User: How does an antibody grip a helical surface where lysines and glutamates sit among greasy side chains? My target is a spore coat protein from Bacillota.

Target sequence: MLTEQEIMNNALKEMLFHEESMAKKYAHLSQQIHDPKLKQMLKEMEQGARNHYNTLTQTMSKFSIV

Starting antibody Fv: VH: QVQLQQSGPRLVRPSQTLSLTCAISGDSVSASRIYWSWIRQSPSRGLEWLGRTYYYGVWVNDYAVSVKSRITVNPDTSRNQFTLQLNSVTPEDTALYYCARLIHSPKEYYFDYWGQGTLVTVSS VL: QSALTQPASVSGSPGQSITISCTGTSSDVGSLLFVSWYQQHPDKAPKVLLYDVNKRPSGVSSRFSGSKSGNTASLTISGLQAEDQADYHCSSHANMFSDVFGGGTKLTVL

Predicted starting complex, target first:
């Protein structure tokens, strides 16, 4: 049986993996796109994923989730 | 069983390009959830991560800030290998160079297989 | 300077337990959520001992254990044996785009 801490650790690490993957996809796509408005939108989406990643790591540290 | 076999010259002159190859058996360079990494080791700096390449629908590279202006890591799917190129080397780039496989999944994040190491000396 | 700090050396006698620390010194590595530990014998490539702070890959002795408190991760080797004499490295991802290693710790078995 998983403890609440183990459930949180599992869920948050899945979310970290997802945010990292999305950030890298947006970064790569923005390098390939020539339209400046679409390129900028993809850069903003990348930054959003990076911000989510940082929030998740800070939350895990604050609540001592390992 | 995964094996990483390194090759490349062991002596490089200053200002030239250091080039190393890491051949993969037992896995594909395009495998999902895998980072193909270069790491070097010297007495003064210990283990130093240099960069990686990986496939996630497209090929992606990440490089250490300290070498990012000089480094290129390229996959080669036809030969199932990946390479390191480090331009404009100086004697401070003298080190034992390793390639390594990193597992990247939600719960697993570690270097599980390493090449045998290649000592590269940068000297006149 | 590495963002992960380890003591340069530690020593112990056969049968004792020893602990090697790995401390994050920047915001990028201070959480230490994905710490891994590597053993390296002379003239050999590093070999993973632990990942995810305290998980052992198959085939690694239960004498190796890990923990974390605050911004410091610890590797503990119990029942110290002569073959444990080696260098030990910690590693963590620094952010989603890079990895970092500690400076390494030389363990001497007396």
């Amino acid at each position: 049986m998983l403890t609440e801490q183990e459930i949180m650790n599992n869920a948050l690490k899945e979310m970290l993996f997802h945010e990292e993957s999305m950030a890298k996809k947006y970064a790569h796509l923005s390098q390939q796109i020539h339209d400046p408005k679409l390129k900028q939108m993809l850069k903003e989406m990348e930054q959003g994923a990076r911000n989510h990643y940082n929030t998740l790591t800070q939350t895990m540290s604050k609540f001592s989730i390992v | 069983q995964v094996q990483l076999q390194q090759s490349g010259p062991r002596l490089v002159r200053p200002s030239q390009t250091l080039s190393l190859t890491c051949a993969i058996s037992g896995d594909s360079v395009s495998a999902s959830r895998i980072y193909w990494s270069w790491i070097r080791q010297s007495p003064s700096r210990g283990l130093e991560w240099l960069g990686r390449t990986y496939y996630y629908g497209v090929w992606v590279n990440d490089y250490a800030v300290s070498v990012k202006s000089r480094i290129t890591v390229n996959p080669d799917t036809s030969r199932n290998q990946f390479t390191l190129q480090l331009n404009s080397v100086t004697p401070e780039d003298t080190a034992l160079y390793y390639c390594a496989r990193l597992i990247h999944s939600p719960k697993e994040y570690y270097f599980d297989y390493w090449g045998q190491g290649t000592l590269v000396t940068v000297s006149s | 300077q590495s963002a992960l700090t380890q003591p340069a050396s530690v020593s112990g006698s056969p049968g004792q337990s020893i602990t090697i620390s790995c401390t994050g010194t920047s915001s990028d590595v201070g959480s230490l959520l994905f710490v891994s530990w590597y053993q390296q014998h002379p003239d050999k490539a590093p070999k993973v001992l632990l990942y995810d702070v305290n998980k052992r890959p198959s085939g690694v002795s239960s004498r190796f254990s890990g923990s974390k408190s605050g911004n410091t991760a610890s590797l503990t080797i119990s029942g110290l044996q002569a073959e444990d004499q080696a260098d030990y490295h910690c590693s963590s991802h620094a952010n989603m785009f890079s990895d970092v290693f500690g400076g390494g710790t030389k363990l001497t078995v007396l």

Expert: It has to cover the nonpolar patches while compensating any charges it takes out of water. All structures and binding changes here are computed, not measured in the lab. Numbering is sequential along each chain, and each round builds on the best design so far, the parent.

User: Tell me whether heavy-chain Tyr56Gln affects binding.

Expert: It doesn't appear to in the prediction. This CDR-H2 residue trades contact with target Ser21 for contact with target Lys25, apparently an even exchange. The parent stays.

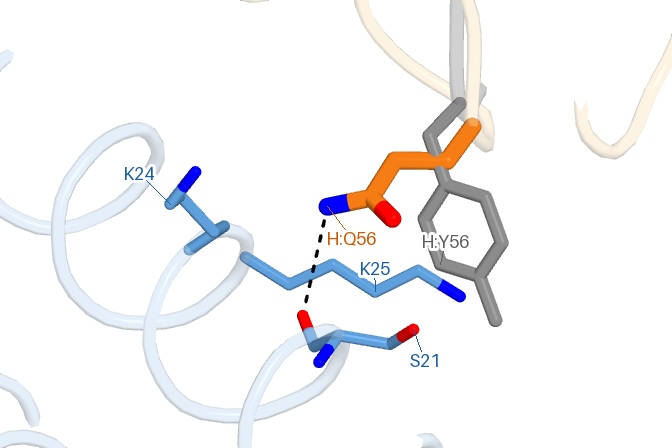
Heavy-chain Tyr56Gln, with the old side chain gray, the new one orange, and target Ser21, Lys24 and Lys25 blue. Here and below, any dashes link polar atoms that lie close in one sampled model; the text counts only contacts that most of the models share.

User: Give me a call on heavy-chain Pro106Asp with light-chain His93Ile: keep, cut, or indifferent?

Expert: Cut; predicted binding worsens sharply. In the parent, Pro106 in CDR-H3 rests against target Glu14 and Phe17, and His93 in CDR-L3 hydrogen-bonds to target Tyr53. The variant has no reliable docked structure. Aspartate might repel Glu14, but either change could be responsible.

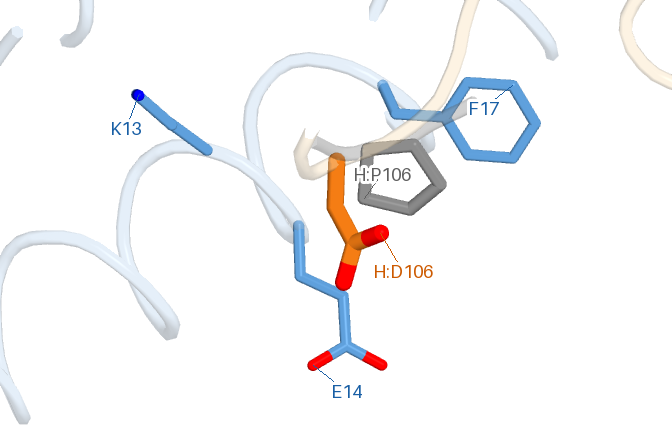
Heavy-chain Pro106Asp with target Lys13, Glu14 and Phe17.

User: Light-chain Ser31Arg: good idea or bad idea?

Expert: Neither, really. Modelled binding holds steady. The CDR-L1 serine grazes target Thr57 and Ser61, while arginine lies against Thr57 and hydrogen-bonds to it. Light-chain Lys55 also nears target Lys13, possibly an offsetting repulsion.

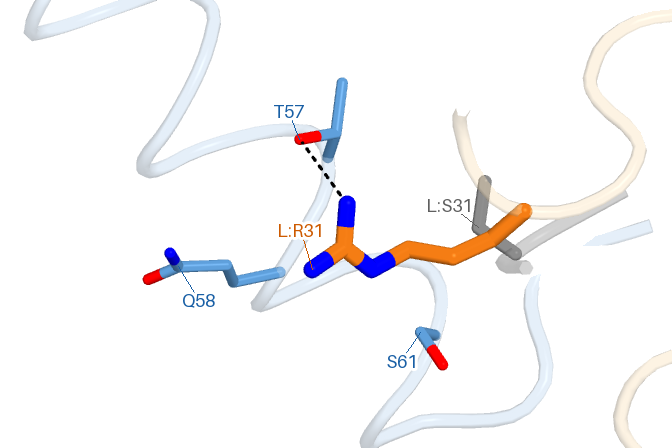
Light-chain Ser31Arg with target Thr57, Gln58 and Ser61.

User: Is heavy-chain Tyr56Trp expected to increase affinity?

Expert: No; it is expected to stay about level. The larger ring keeps the contact with target Ser21 and also reaches Phe17 and Glu20, so covering more surface is not enough here.

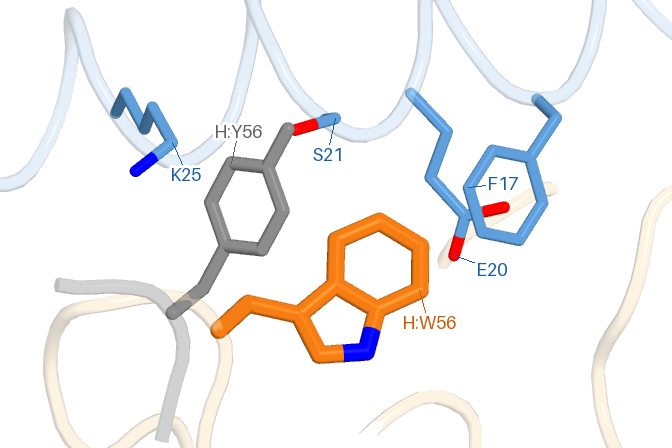
Heavy-chain Tyr56Trp with target Phe17, Glu20, Ser21 and Lys25.

User: Tell me whether heavy-chain Arg33Tyr affects binding.

Expert: It isn't predicted to. Both side chains lean on target Phe17 from CDR-H1, suggesting that a ring can stand in for arginine there.

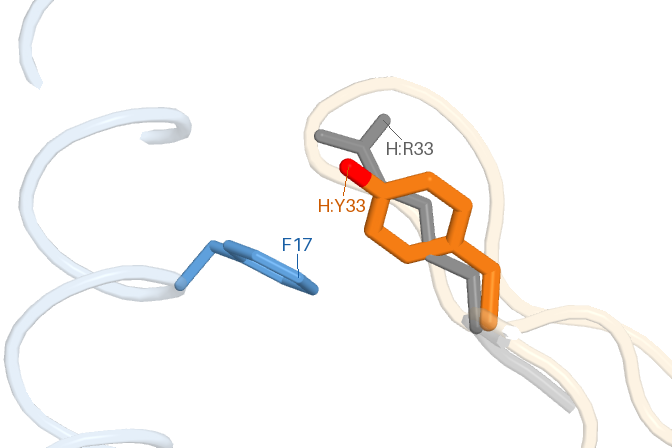
Heavy-chain Arg33Tyr with target Phe17.

User: Heavy-chain Tyr56Pro with heavy-chain Pro106Met: keep, cut, or indifferent?

Expert: Cut; computed binding is far worse. The parent's Tyr56 touches target Ser21 and its Pro106 touches target Glu14 and Phe17, but the variant cannot be placed with confidence. Adding one proline and removing another may reshape both loops, though the effects cannot be separated.

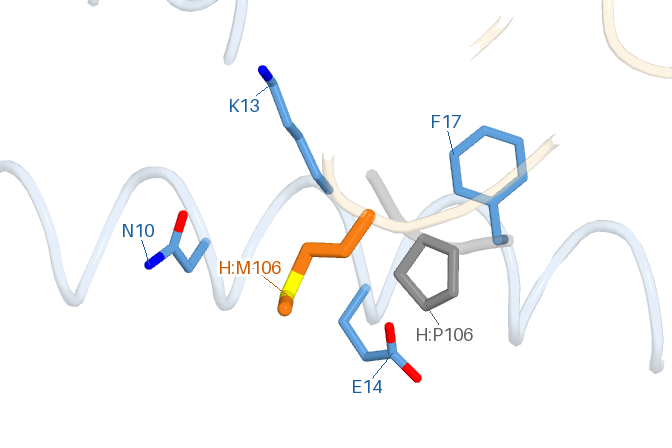
Heavy-chain Pro106Met with target Asn10, Lys13, Glu14 and Phe17.

User: Light-chain Phe34Asn with light-chain His93Trp: good idea or bad?

Expert: Bad idea; predicted binding drops steeply. The pair removes a CDR-L1 ring that covers target Lys13 and Leu16, along with the histidine bonded to target Tyr53. No dependable pose emerges. Lost nonpolar contact, crowding by tryptophan, or both could be the cause.

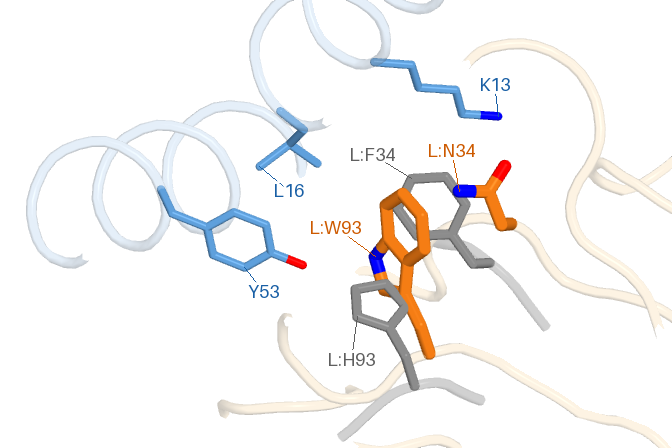
Light-chain His93Trp and Phe34Asn with target Lys13, Leu16 and Tyr53.

User: Is light-chain Phe97Lys expected to increase affinity?

Expert: No; a decrease is expected. This CDR-L3 phenylalanine lies against target Lys24 and Arg50. The variant's placement is uncertain, but lysine would plausibly be repelled by those two positive charges.

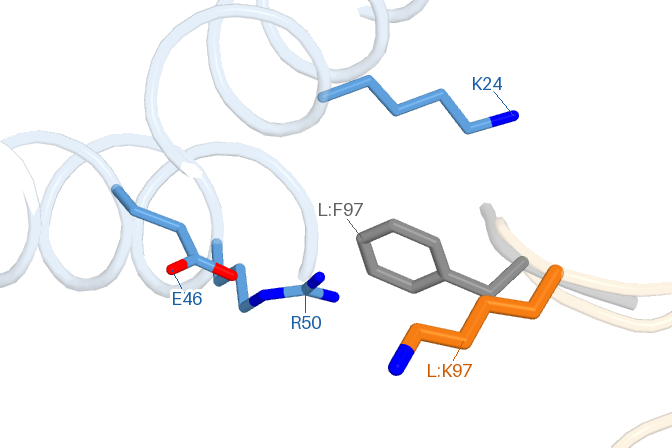
Light-chain Phe97Lys with target Lys24, Glu46 and Arg50.

User: Tell me whether heavy-chain Ser105Thr affects binding.

Expert: It doesn't seem to, as modelled. Either residue in this CDR-H3 position only brushes target Phe17. Heavy-chain Arg33 loses contact with that ring at no evident cost.

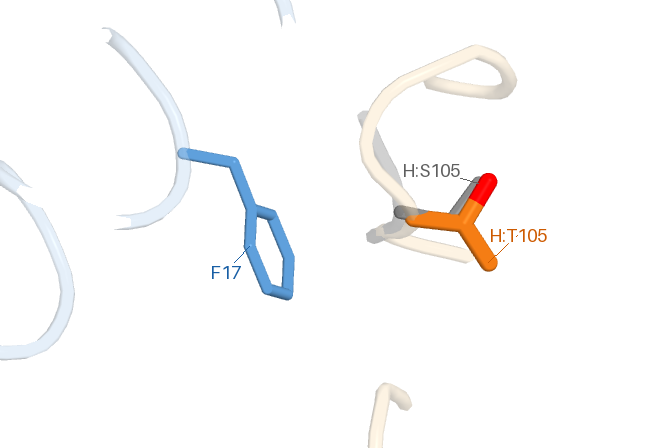
Heavy-chain Ser105Thr with target Phe17.

User: Give me a call on heavy-chain Tyr35Asp.

Expert: Indifferent; predicted binding is flat. The CDR-H1 tyrosine hydrogen-bonds to target Glu20 and Lys24, whereas aspartate makes no lasting contact. Other contacts rearrange, including a new hydrogen bond from heavy-chain Tyr56 to target Ser21, which may compensate. The starting design is still the parent.

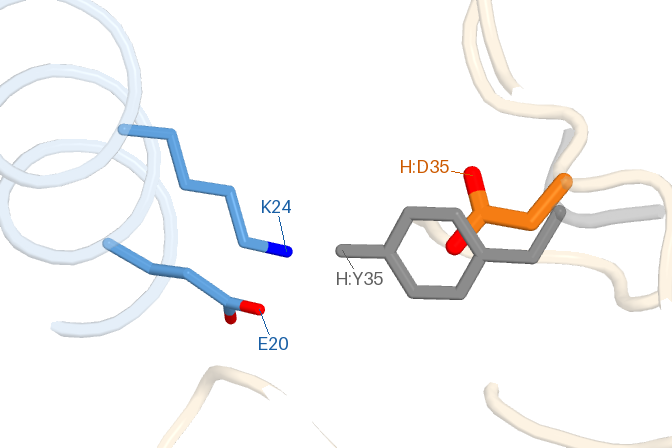
Heavy-chain Tyr35Asp with target Glu20 and Lys24.

User: Light-chain Asp52Ser: good idea or bad?

Expert: Good idea; predicted affinity rises, and this becomes the parent. The CDR-L2 aspartate forms a salt bridge with target Lys13, while serine merely skims target Val66. Heavy-chain Tyr54 and Asp62 also lose their bonds to target Lys24. These contacts don't explain the gain.

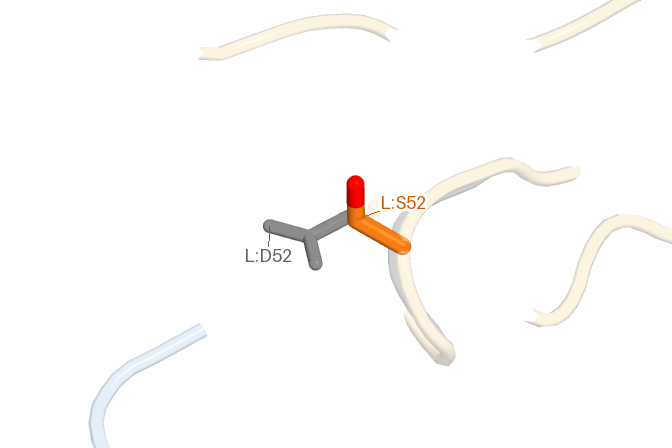
Light-chain Asp52Ser, with the old binder laid onto the new pose and no target residue close enough to draw.

User: Is heavy-chain His104Tyr expected to increase affinity?

Expert: No; a decrease is expected. This CDR-H3 histidine does two jobs, nestling against target Phe17 and Glu20 and hydrogen-bonding to the latter. Tyrosine yields no trustworthy pose, perhaps because its longer side chain cannot do both in the same space.

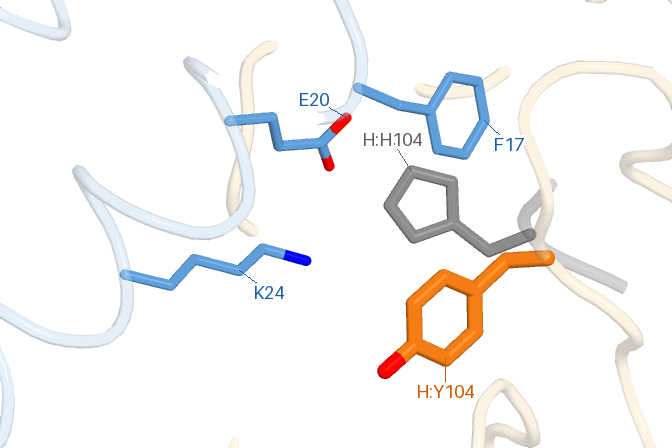
Heavy-chain His104Tyr with target Phe17, Glu20 and Lys24.

User: Tell me whether heavy-chain Ser105Thr affects binding in the current parent.

Expert: It doesn't appear to; the prediction is again level. Threonine, like serine, hardly reaches target Phe17, so its extra methyl group seems to add little.

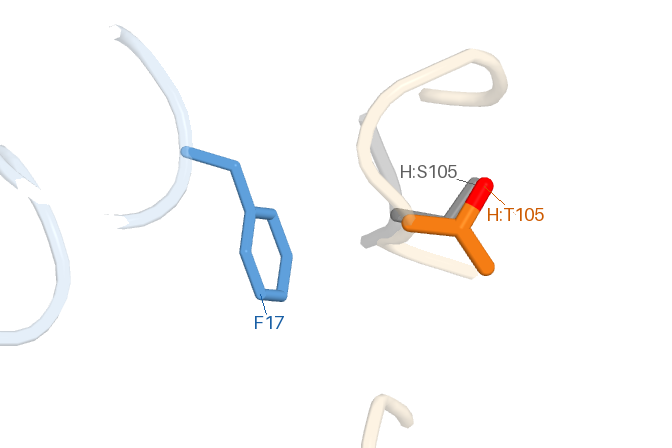
Heavy-chain Ser105Thr with target Phe17.

User: Light-chain Phe97Asp: keep, cut, or indifferent?

Expert: Keep; computed binding improves. Phenylalanine rests on target Lys24, Ala27 and Arg50, whereas aspartate forms salt bridges with both Lys24 and Arg50. Heavy-chain Tyr54 and Asp62 regain their bonds to that lysine, though heavy-chain Tyr35 loses its own. Since lysine at position 97 fares worse than phenylalanine and aspartate better, charge matching is the likely reason.

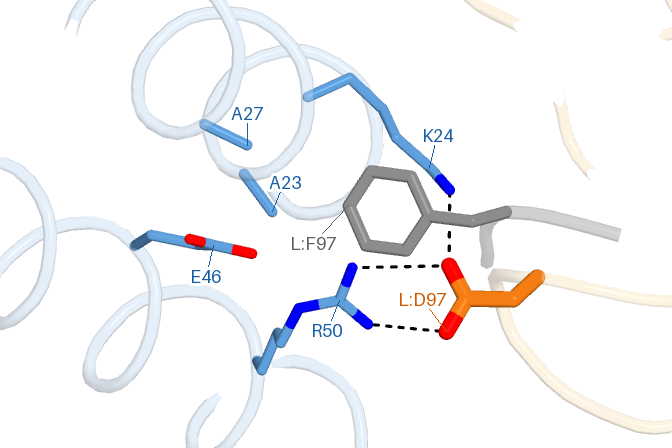
Light-chain Phe97Asp with target Ala23, Lys24, Ala27, Glu46 and Arg50.

User: Heavy-chain Tyr56Gln on this parent: good idea or bad?

Expert: Good idea; modelled affinity rises, and the change carries forward. Tyrosine here lies against target Ser21 and Lys24, while glutamine hydrogen-bonds to Ser21. In the first round the same change touches target Lys25 instead and is neutral. The two light-chain changes may alter how this loop meets the helix.

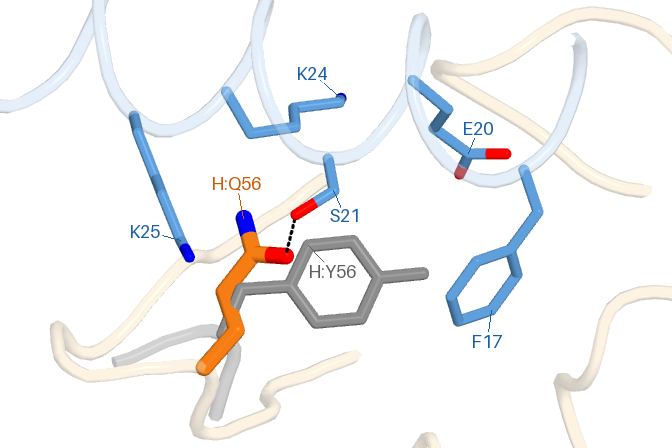
Heavy-chain Tyr56Gln with target Phe17, Glu20, Ser21, Lys24 and Lys25.

User: Is heavy-chain Gly57Asp expected to increase affinity?

Expert: No; no real change is expected, so glycine stays. It has no stable target contact, whereas aspartate reaches from CDR-H2 to form a salt bridge with target Lys25. The attraction may only repay the cost of shedding water or losing glycine's backbone freedom.

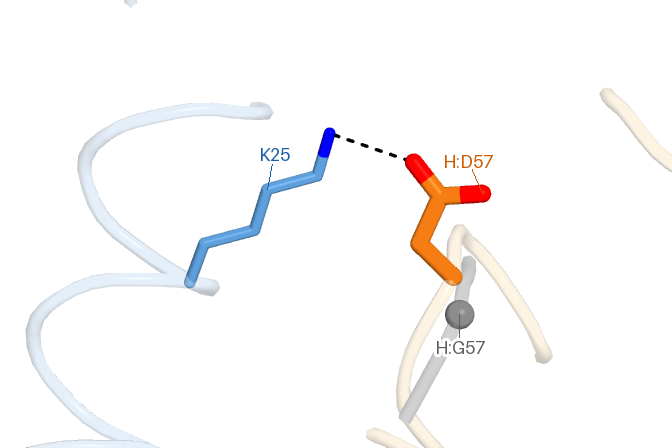
Heavy-chain Gly57Asp with target Lys25.

User: Tell me whether light-chain Ser52Asp affects binding.

Expert: It seems to: predicted binding weakens, so serine stays. Aspartate replaces a faint touch on target Val66 with the original salt bridge to target Lys13. Serine thus wins in two backgrounds. Perhaps partly burying the carboxylate costs more than the bridge returns, but the contacts don't establish that.

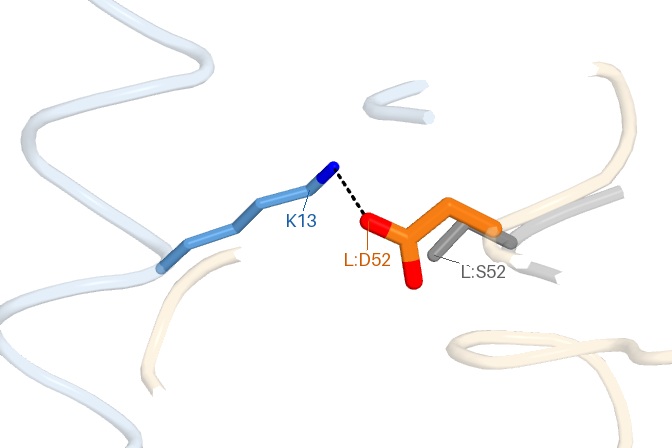
Light-chain Ser52Asp with target Lys13.

User: Give me a call on light-chain Ser31Arg with light-chain His93Leu.

Expert: Keep; predicted binding improves. Arginine settles against target Thr57 and Gln58, where serine only grazes Thr57 and Ser61. Leucine gives up histidine's hydrogen bond to target Tyr53 and lightly touches that residue and target Phe17. Heavy-chain Arg52 also gains a salt bridge with target Glu20. Ser31Arg alone is neutral on an earlier parent and His93Leu is never tried alone, so the credit belongs to the pair.

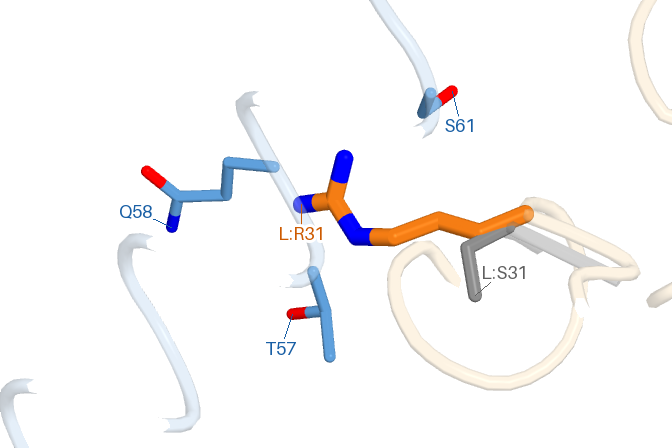
Light-chain Ser31Arg with target Thr57, Gln58 and Ser61.

User: Which design ranks highest overall?

Expert: That last one, whose predicted binding is far better than the start's, with a confidently modelled interface. It carries heavy-chain Tyr56Gln and light-chain Ser31Arg, Asp52Ser, His93Leu and Phe97Asp.

Its sequence: VH: QVQLQQSGPRLVRPSQTLSLTCAISGDSVSASRIYWSWIRQSPSRGLEWLGRTYYQGVWVNDYAVSVKSRITVNPDTSRNQFTLQLNSVTPEDTALYYCARLIHSPKEYYFDYWGQGTLVTVSS VL: QSALTQPASVSGSPGQSITISCTGTSSDVGRLLFVSWYQQHPDKAPKVLLYSVNKRPSGVSSRFSGSKSGNTASLTISGLQAEDQADYHCSSLANMDSDVFGGGTKLTVL

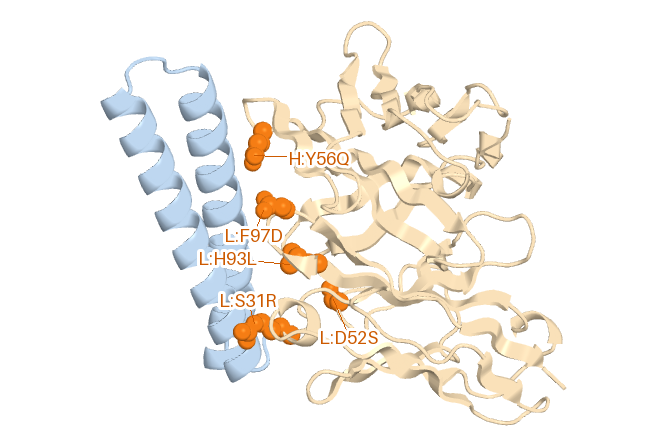
The whole final complex, with the target pale blue, the binder pale orange, and side chains that differ from the start as orange spheres.

User: What does this target want from a binder?

Expert: The predictions favor an acidic side chain at light-chain 97, between target Lys24 and Arg50, and polar partners along the same helix as that lysine. Heavy-chain Tyr54 and Asp62 meet target Lys24, heavy-chain His104 and Arg52 meet target Glu20, and heavy-chain Gln56 meets target Ser21.

The modelled nonpolar contact centers on target Phe17, covered by heavy-chain His104, Pro106 and Tyr109 and light-chain Phe34. Light-chain Leu33 and Met96 extend it to target Met60 and Tyr53, though neither is varied. Light-chain Arg31 and Leu93 are favored together.

The predictions argue against lysine at light-chain 97, tyrosine at heavy-chain 104, and aspartate in place of serine at light-chain 52. Keeping heavy-chain Pro106 and light-chain Phe34 looks prudent, although that evidence comes only from paired changes. A salt bridge alone promises little: those from light-chain 97 accompany better predicted binding, the one to target Lys25 leaves it flat, and the one to target Lys13 accompanies a loss.